# Tuning a nanobody against a bacterial DUF2442 domain-containing protein

Target sequence: MRILNVMPLENHTLAVTFEDQMTRYCSIAEYLHQEVFAALVDPVAFAKVRNGGYFVEWENGADLSADTLFIDSRETPDIKA

Starting nanobody, numbered sequentially: EVQLVESGGGVVQPGGSLRLSCAASGSTLTPLVMAWYRQAPGKQRELVALIYPGGSTSSADSVKGRFTISRVNAKDTVYLQMNSLRPEDTALYYCYMVGLGGSRVSEYWGQGTLVTVSS

The predicted pose of the binder on its target:
């Protein structure tokens, strides 16, 4: 599913709007222990995310597919306690 | 293009307060994050405080409880309220923004405003 918009939020969470115009919320916290994603612990680096249409990409080359973002996402922005 | 203009720096005594302002001007873009950085002589530039698009904030441990970042949603202005200032807060303070114009993500830096805390 194509991504229309991506917005960086607190707690390493992306707000992703898909082509059905629904917005879903995906935490990338589980990826931060991986080498290519480790720099995104810095919230400013995390904020430099671009919409690639079928993926999102950060300046350091880390990326996540639209399918991964959809599967890992929730309908609410809630931060789990 | 986009220009960030800081103001509000100056010389204050320890325990004093200052409010820094940063106004964004230029082309239309959507702010993703706005932040304040500081750089003391001989040190690396460090993140002081950050505000997300939804209004949530974070700050460095060294300033937590003393500095507050805020933004006026109807204006392209961000503030840093600095209370209980200490000599170690002496630095050049930079406004910073990550903005979105169309599909392009860009970062912008202000010129810096000097804060001196002297006993």
């Amino acid at each position: 599913m194509r991504i229309l918009n991506v917005m960086p939020l607190e707690n390493h969470t992306l707000a992703v709007t898909f082509e059905d115009q629904m917005t879903r919320y995906c935490s990338i916290a589980e990826y931060l222990h991986q080498e290519v994603f480790a720099a995104l612990v810095d919230p400013v680096a995390f904020a430099k995310v671009r919409n690639g249409g079928y993926f999102v990409e950060w300046e350091n080359g880390a990326d996540l597919s639209a399918d991964t973002l959809f599967i890992d996402s929730r309908e609410t922005p809630d931060i789990k306690a | 293009e986009v220009q960030l203009v800081e103001s509000g720096g100056g010389v204050v005594q320890p325990g004093g307060s200052l409010r820094l302002s940063c106004a964004a001007s230029g082309s239309t873009l959507t702010p993703l994050v706005m932040a304040w950085y500081r750089q003391a002589p001989g040190k690396q530039r460090e993140l002081v405080a950050l505000i997300y698009p939804g209004g949530s904030t974070s700050s460095a441990d060294s300033v937590k409880g003393r500095f507050t970042i805020s933004r006026v949603n109807a204006k392209d202005t961000v503030y840093l309220q600095m209370n209980s200032l200490r000599p170690e807060d002496t630095a050049l303070y930079y406004c910073y923004m990550v903005g979105l114009g169309g599909s392009r993500v860009s970062e912008y830096w202000g010129q810096g405003t000097l804060v001196t805390v002297s006993s």

All structures and changes in binding described here are computed, not measured.

## Trial 1: V98I

The binder's Val98, in CDR3, rests against the target's Lys48. What does a slightly larger isoleucine do?

Prediction: Binding is essentially unchanged, so the starting design stays. Ile98 also reaches the target's Val44 and Ala47, but extra contact alone appears to add little.

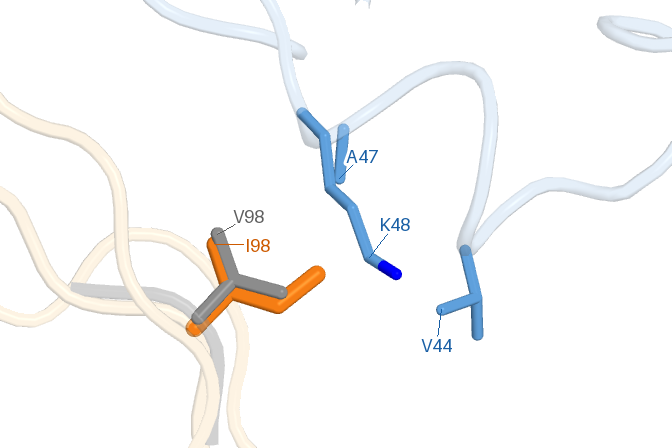
V98I beside target Val44, Ala47 and Lys48, with the old side chain gray, the new one orange and target residues blue. Here and below, any dashes link polar atoms that lie close in one sampled model; some don't hold up in repeat predictions, and the text doesn't count them.

## Trial 2: M34A, P53G, S103G

In the binder, Met34 has no lasting target contact, Pro53 meets the target's Met7, and Ser103 grazes its Arg50. What if all three shrink?

Prediction: Binding is greatly reduced, with no reliable placement on the target. Glycines may loosen the loops and Ala34 may leave a cavity, but the effects cannot be separated.

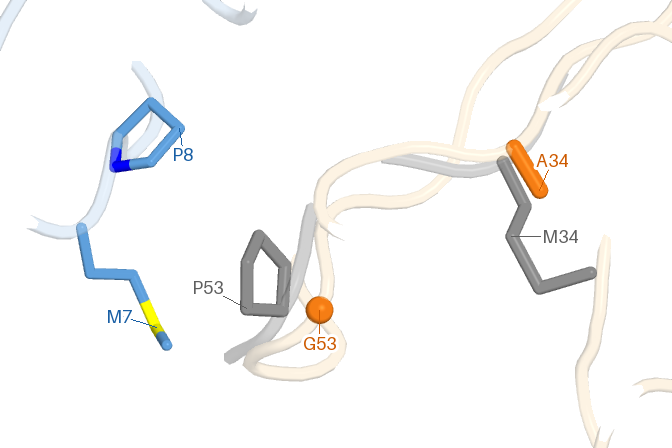
P53G and M34A with target Met7 and Pro8.

## Trial 3: Y96W

The binder's Tyr96 lies against the target's Val44. How does tryptophan compare?

Prediction: This variant is expected to bind far worse, and its position is uncertain. The lone swap suggests that the site depends on tyrosine's particular shape or hydroxyl.

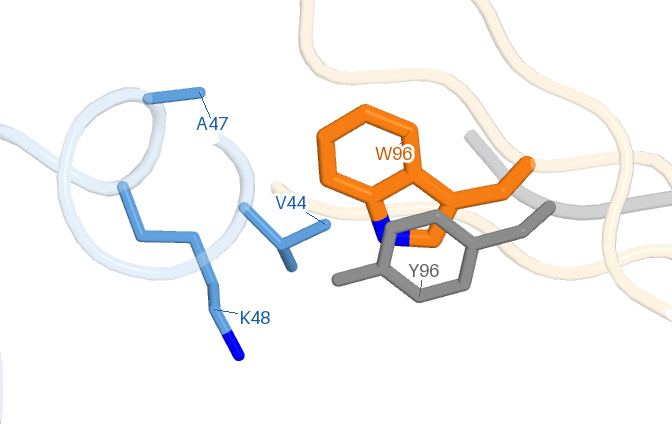
Y96W near target Val44, Ala47 and Lys48.

## Trial 4: L50S, V98Y

The binder's Leu50 covers the target's Pro43, while Val98 meets its Lys48. What follows from a small polar residue at 50 and an aromatic at 98?

Prediction: The pair is expected to hurt badly, and no clear complex emerges. Lost nonpolar contact or crowding by tyrosine could be responsible.

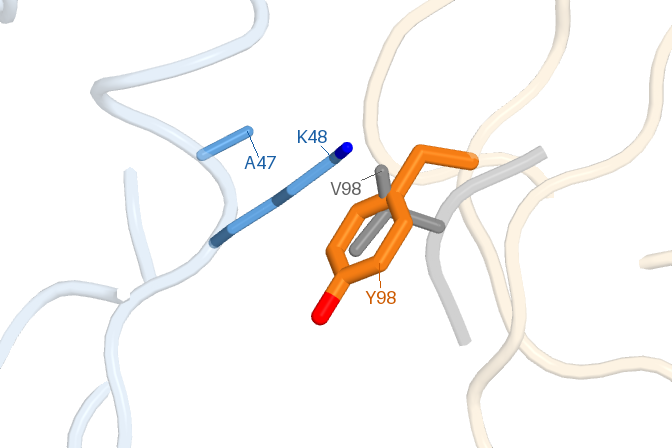
V98Y beside target Ala47 and Lys48.

## Trial 5: P53W, V105Q

The binder's Pro53 touches the target's Met7, and Val105 sits against its Lys48 and Arg50. What do longer side chains bring?

Prediction: Binding drops sharply, leaving the pose unresolved. Tryptophan gives up proline's backbone restraint and glutamine replaces a compact nonpolar group; either might matter.

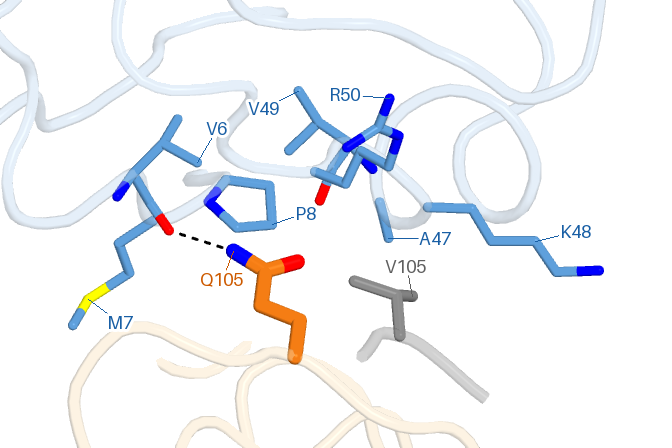
V105Q with target Val6 to Pro8 and Ala47 to Arg50.

## Trial 6: Y52H, Y96D

The binder's Tyr52 lies along the target's Leu9 and Glu10, and Tyr96 meets its Val44. What if both tyrosines are replaced?

Prediction: The design is expected to bind much worse and has no dependable pose. Both swaps shed surface, and aspartate may be a poor neighbor for nonpolar valine.

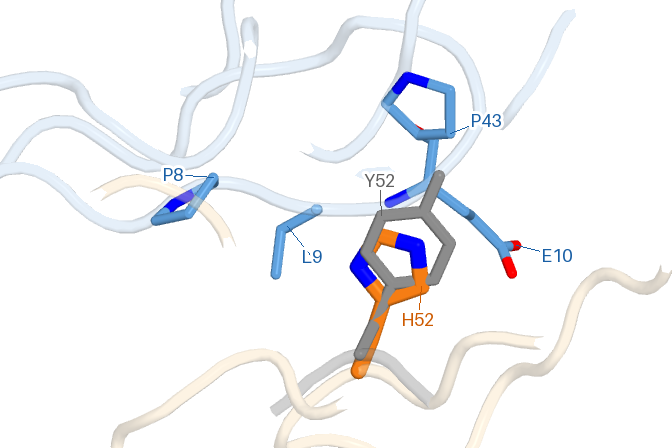
Y52H, laid onto the earlier pose, with target Pro8, Leu9, Glu10 and Pro43.

## Trial 7: L50P, S103R

The binder's Leu50 contacts the target's Pro43, and Ser103 brushes its Arg50. How do proline and arginine fare?

Prediction: Binding is far weaker, and the docking is uncertain. Proline could disturb the strand leading into CDR2, or the two arginines could repel.

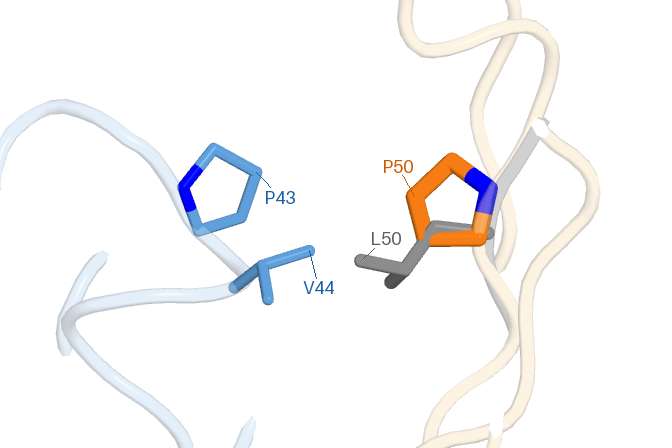
L50P, laid onto the earlier pose, with target Pro43 and Val44.

## Trial 8: V33P, L50P, S56I

The binder's Val33 and Leu50 meet the target's Ala47 and Pro43 respectively, and Ser56 hydrogen-bonds to its Glu10. What do two prolines and an isoleucine change?

Prediction: Together they are expected to hurt greatly, with no trustworthy pose. Prolines cannot donate backbone hydrogen bonds and isoleucine lacks serine's hydroxyl, so several causes are plausible.

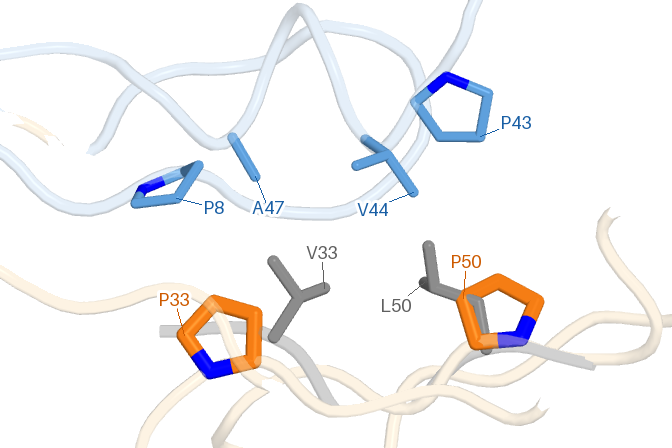
V33P and L50P, laid onto the earlier pose, with target Pro8, Pro43, Val44 and Ala47.

## Trial 9: L50I, S56G

What if the binder's Leu50, on the target's Pro43, becomes isoleucine, while Ser56, bonded to its Glu10, becomes glycine?

Prediction: Binding stays about level, and the starting design is kept. Ile50 still covers Pro43, joined by the binder's Leu47. Gly56 only skims Glu10, and the binder's Leu32 leaves the target's Met7. The serine's hydrogen bond seems dispensable here.

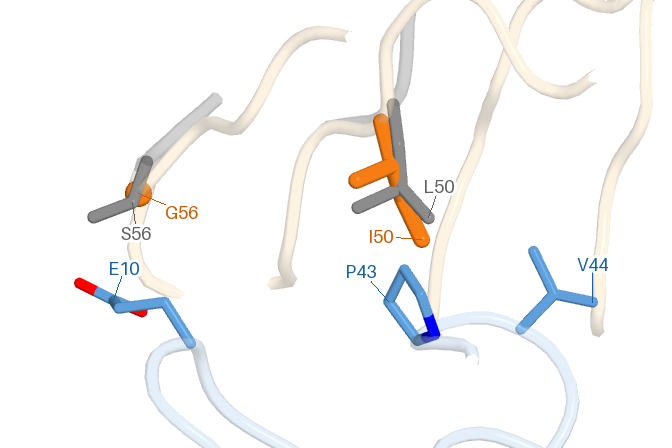
L50I and S56G with target Glu10, Pro43 and Val44.

## Trial 10: L50P, P53Q

The binder's Leu50 and Pro53 touch the target's Pro43 and Met7 respectively. What happens with proline at 50 and glutamine at 53?

Prediction: Binding is much reduced, without a settled pose. Every variant with Pro50 or without Pro53 has fared similarly, although none isolates either change.

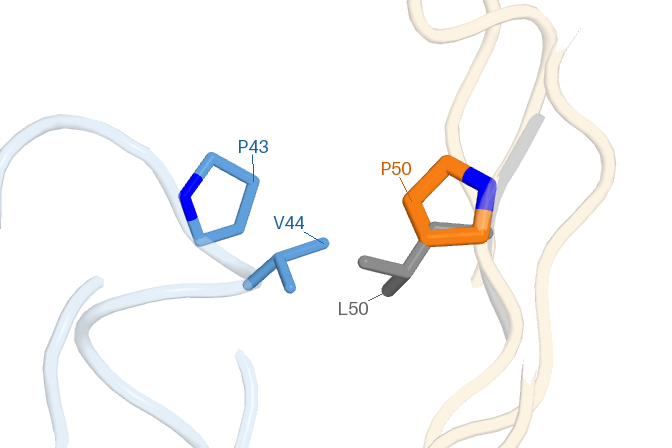
L50P, overlaid on the earlier pose, beside target Pro43 and Val44.

## Trial 11: Y52I, S56D

The binder's Tyr52 touches the target's Leu9 and Glu10, and Ser56 bonds to that glutamate. How do isoleucine and aspartate suit this patch?

Prediction: The variant is expected to bind far worse and cannot be placed reliably. Losing the flat ring may cost contact, and Asp56 may repel Glu10.

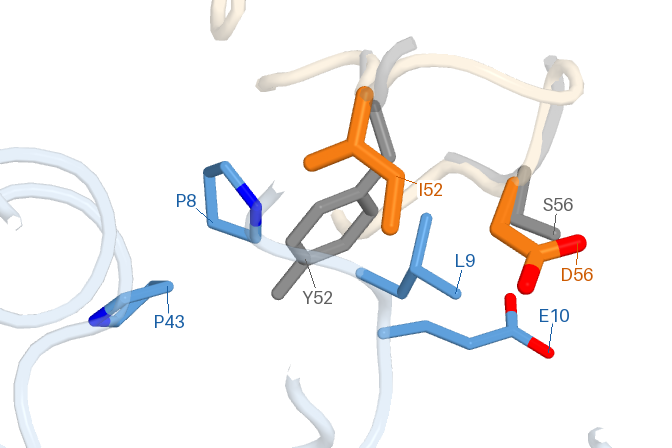
Y52I and S56D, laid onto the earlier pose, with target Pro8, Leu9, Glu10 and Pro43.

## Trial 12: L32N

The binder's Leu32, in CDR1, nestles against the target's Met7 and Pro8. What does polar asparagine do there?

Prediction: Binding is improved, making this the best design so far. Asn32 holds no lasting target contact, but the binder's Leu100 now meets Pro8, and Val105 reaches the target's Val49. The benefit may come indirectly, from CDR3 settling differently.

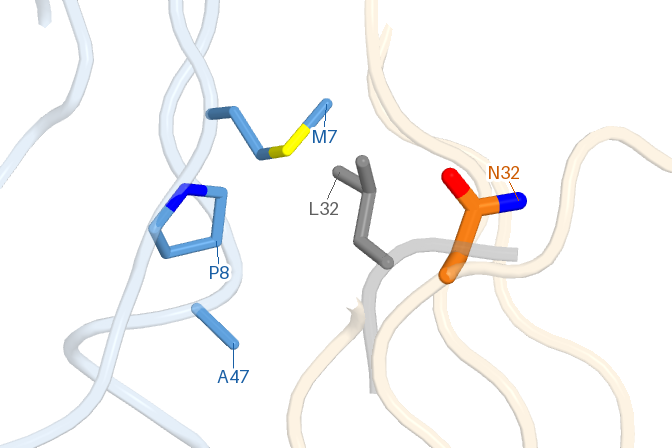
L32N beside target Met7, Pro8 and Ala47.

## Trial 13: L100R, S103N, E107D

The binder's Leu100 touches the target's Pro8, and Ser103 grazes its Arg50 and Asn51. The binder's Glu107 forms a salt bridge with the target's Lys48, close to its like-charged Glu59. How do these CDR3 swaps play out?

Prediction: They are expected to help, and all three are carried forward. Arg100 hydrogen-bonds to the target's Asn5, Asn103 remains peripheral, and Asp107 keeps the salt bridge while resting against Lys48. The binder's Tyr96 gains a hydrogen bond to that lysine, while Val105 leaves the target's Val49. The added polar contacts may explain the gain, though no single swap can be credited.

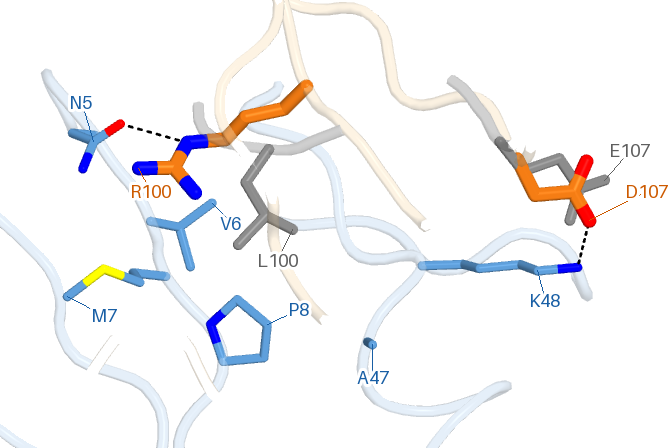
L100R and E107D with target Asn5 to Pro8, Ala47 and Lys48.

## Trial 14: N32L, V98A

The binder's Asn32 now touches the target's Pro8 and hydrogen-bonds to the backbone of its Ala47, while Val98 meets its Lys48. What about leucine at 32 with alanine at 98?

Prediction: This pair is expected to bind better and becomes the best design so far. Leu32 spans the target's Met7, Pro8 and Ala47, and Ala98 still touches Lys48. The binder's Thr30 gains contact with Met7, though Tyr96 loses its bond to Lys48. Perhaps the smaller alanine and reworked CDR3 let leucine fit more snugly than before.

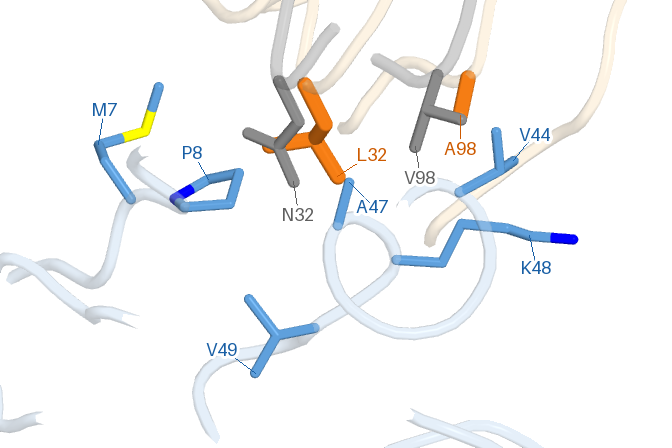
N32L and V98A with target Met7, Pro8, Val44 and Ala47 to Val49.

## Trial 15: L32N, G54A

The binder's Leu32 covers the target's Met7, Pro8 and Ala47, while Gly54 makes no regular contact. What do asparagine and alanine do in this setting?

Prediction: Binding is greatly reduced, and neither swap is kept. Asn32 touches Pro8 and hydrogen-bonds to the target backbone at Ala47 and Val49, and Ala54 brushes the target's Leu9. The binder's Thr30 and Ala98 lose their contacts. Since L32N was predicted to help earlier, either its effect depends on its neighbors or alanine strains the CDR2 turn.

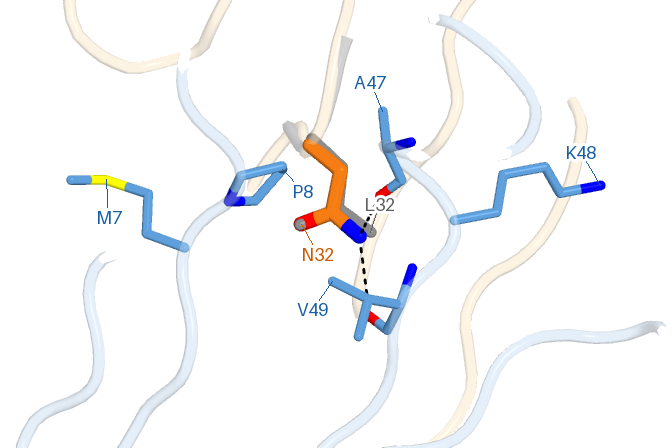
L32N with target Met7, Pro8 and Ala47 to Val49.

## Trial 16: T30V, D107P

The binder's Thr30 touches the target's Met7, and Asp107 pairs with its Lys48, near its Glu59. What happens with two nonpolar replacements?

Prediction: The design is expected to bind far worse and adopts a different pose. Val30 has no stable contact, and Pro107 lands on Met7. Losing the salt bridge may remove an anchor, though valine or proline's rigidity could also contribute.

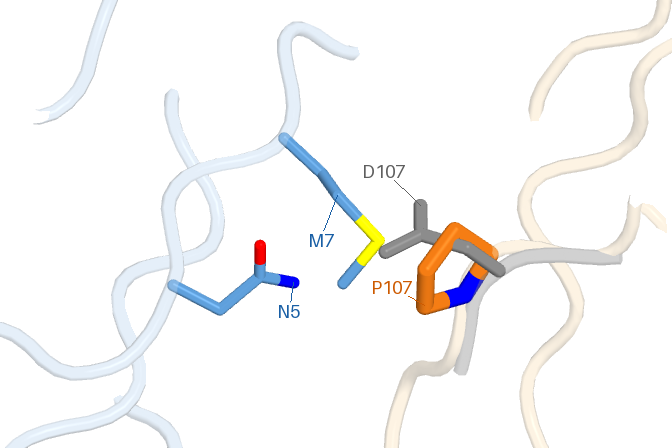
D107P near target Asn5 and Met7, with the old binder laid onto the new pose.

## What this target wants from a binder

The best design overall comes from trial 14 and carries V98A, L100R, S103N and E107D. It is predicted to bind far better than the starting nanobody, with a confidently modelled interface.

Final sequence: EVQLVESGGGVVQPGGSLRLSCAASGSTLTPLVMAWYRQAPGKQRELVALIYPGGSTSSADSVKGRFTISRVNAKDTVYLQMNSLRPEDTALYYCYMAGRGGNRVSDYWGQGTLVTVSS

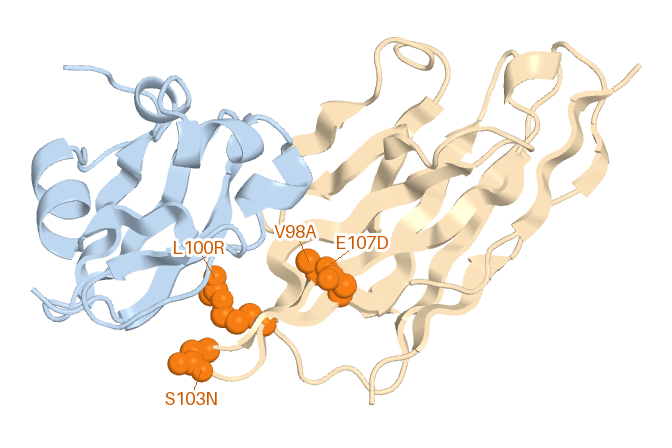
The final complex, with the target pale blue, the binder pale orange and side chains that differ from the start as orange spheres.

The predictions favor close, largely nonpolar cover for two patches. On the target's Met7 to Glu10 stretch, the binder uses Thr30, Leu32, Tyr52 and Pro53, with Ser56 adding an apparently optional hydrogen bond. On the target's helical Pro43, Val44 and Ala47, it uses Val33, Leu47, Tyr96 and a branched side chain at 50, either leucine or isoleucine. The preference at binder position 32 seems to depend on context.

Around the target's Lys48, the favored design has compact Ala98 and Val105 and an acid at 107. Its Arg100 hydrogen-bonds to the target backbone at Val6 and Val49.

The clearest swap to avoid is Y96W. Combined swaps also argue, less directly, against proline at binder positions 50 or 107, serine at 50, tyrosine at 98, an acid facing the target's Glu10, and replacing the binder's Tyr52 or Pro53.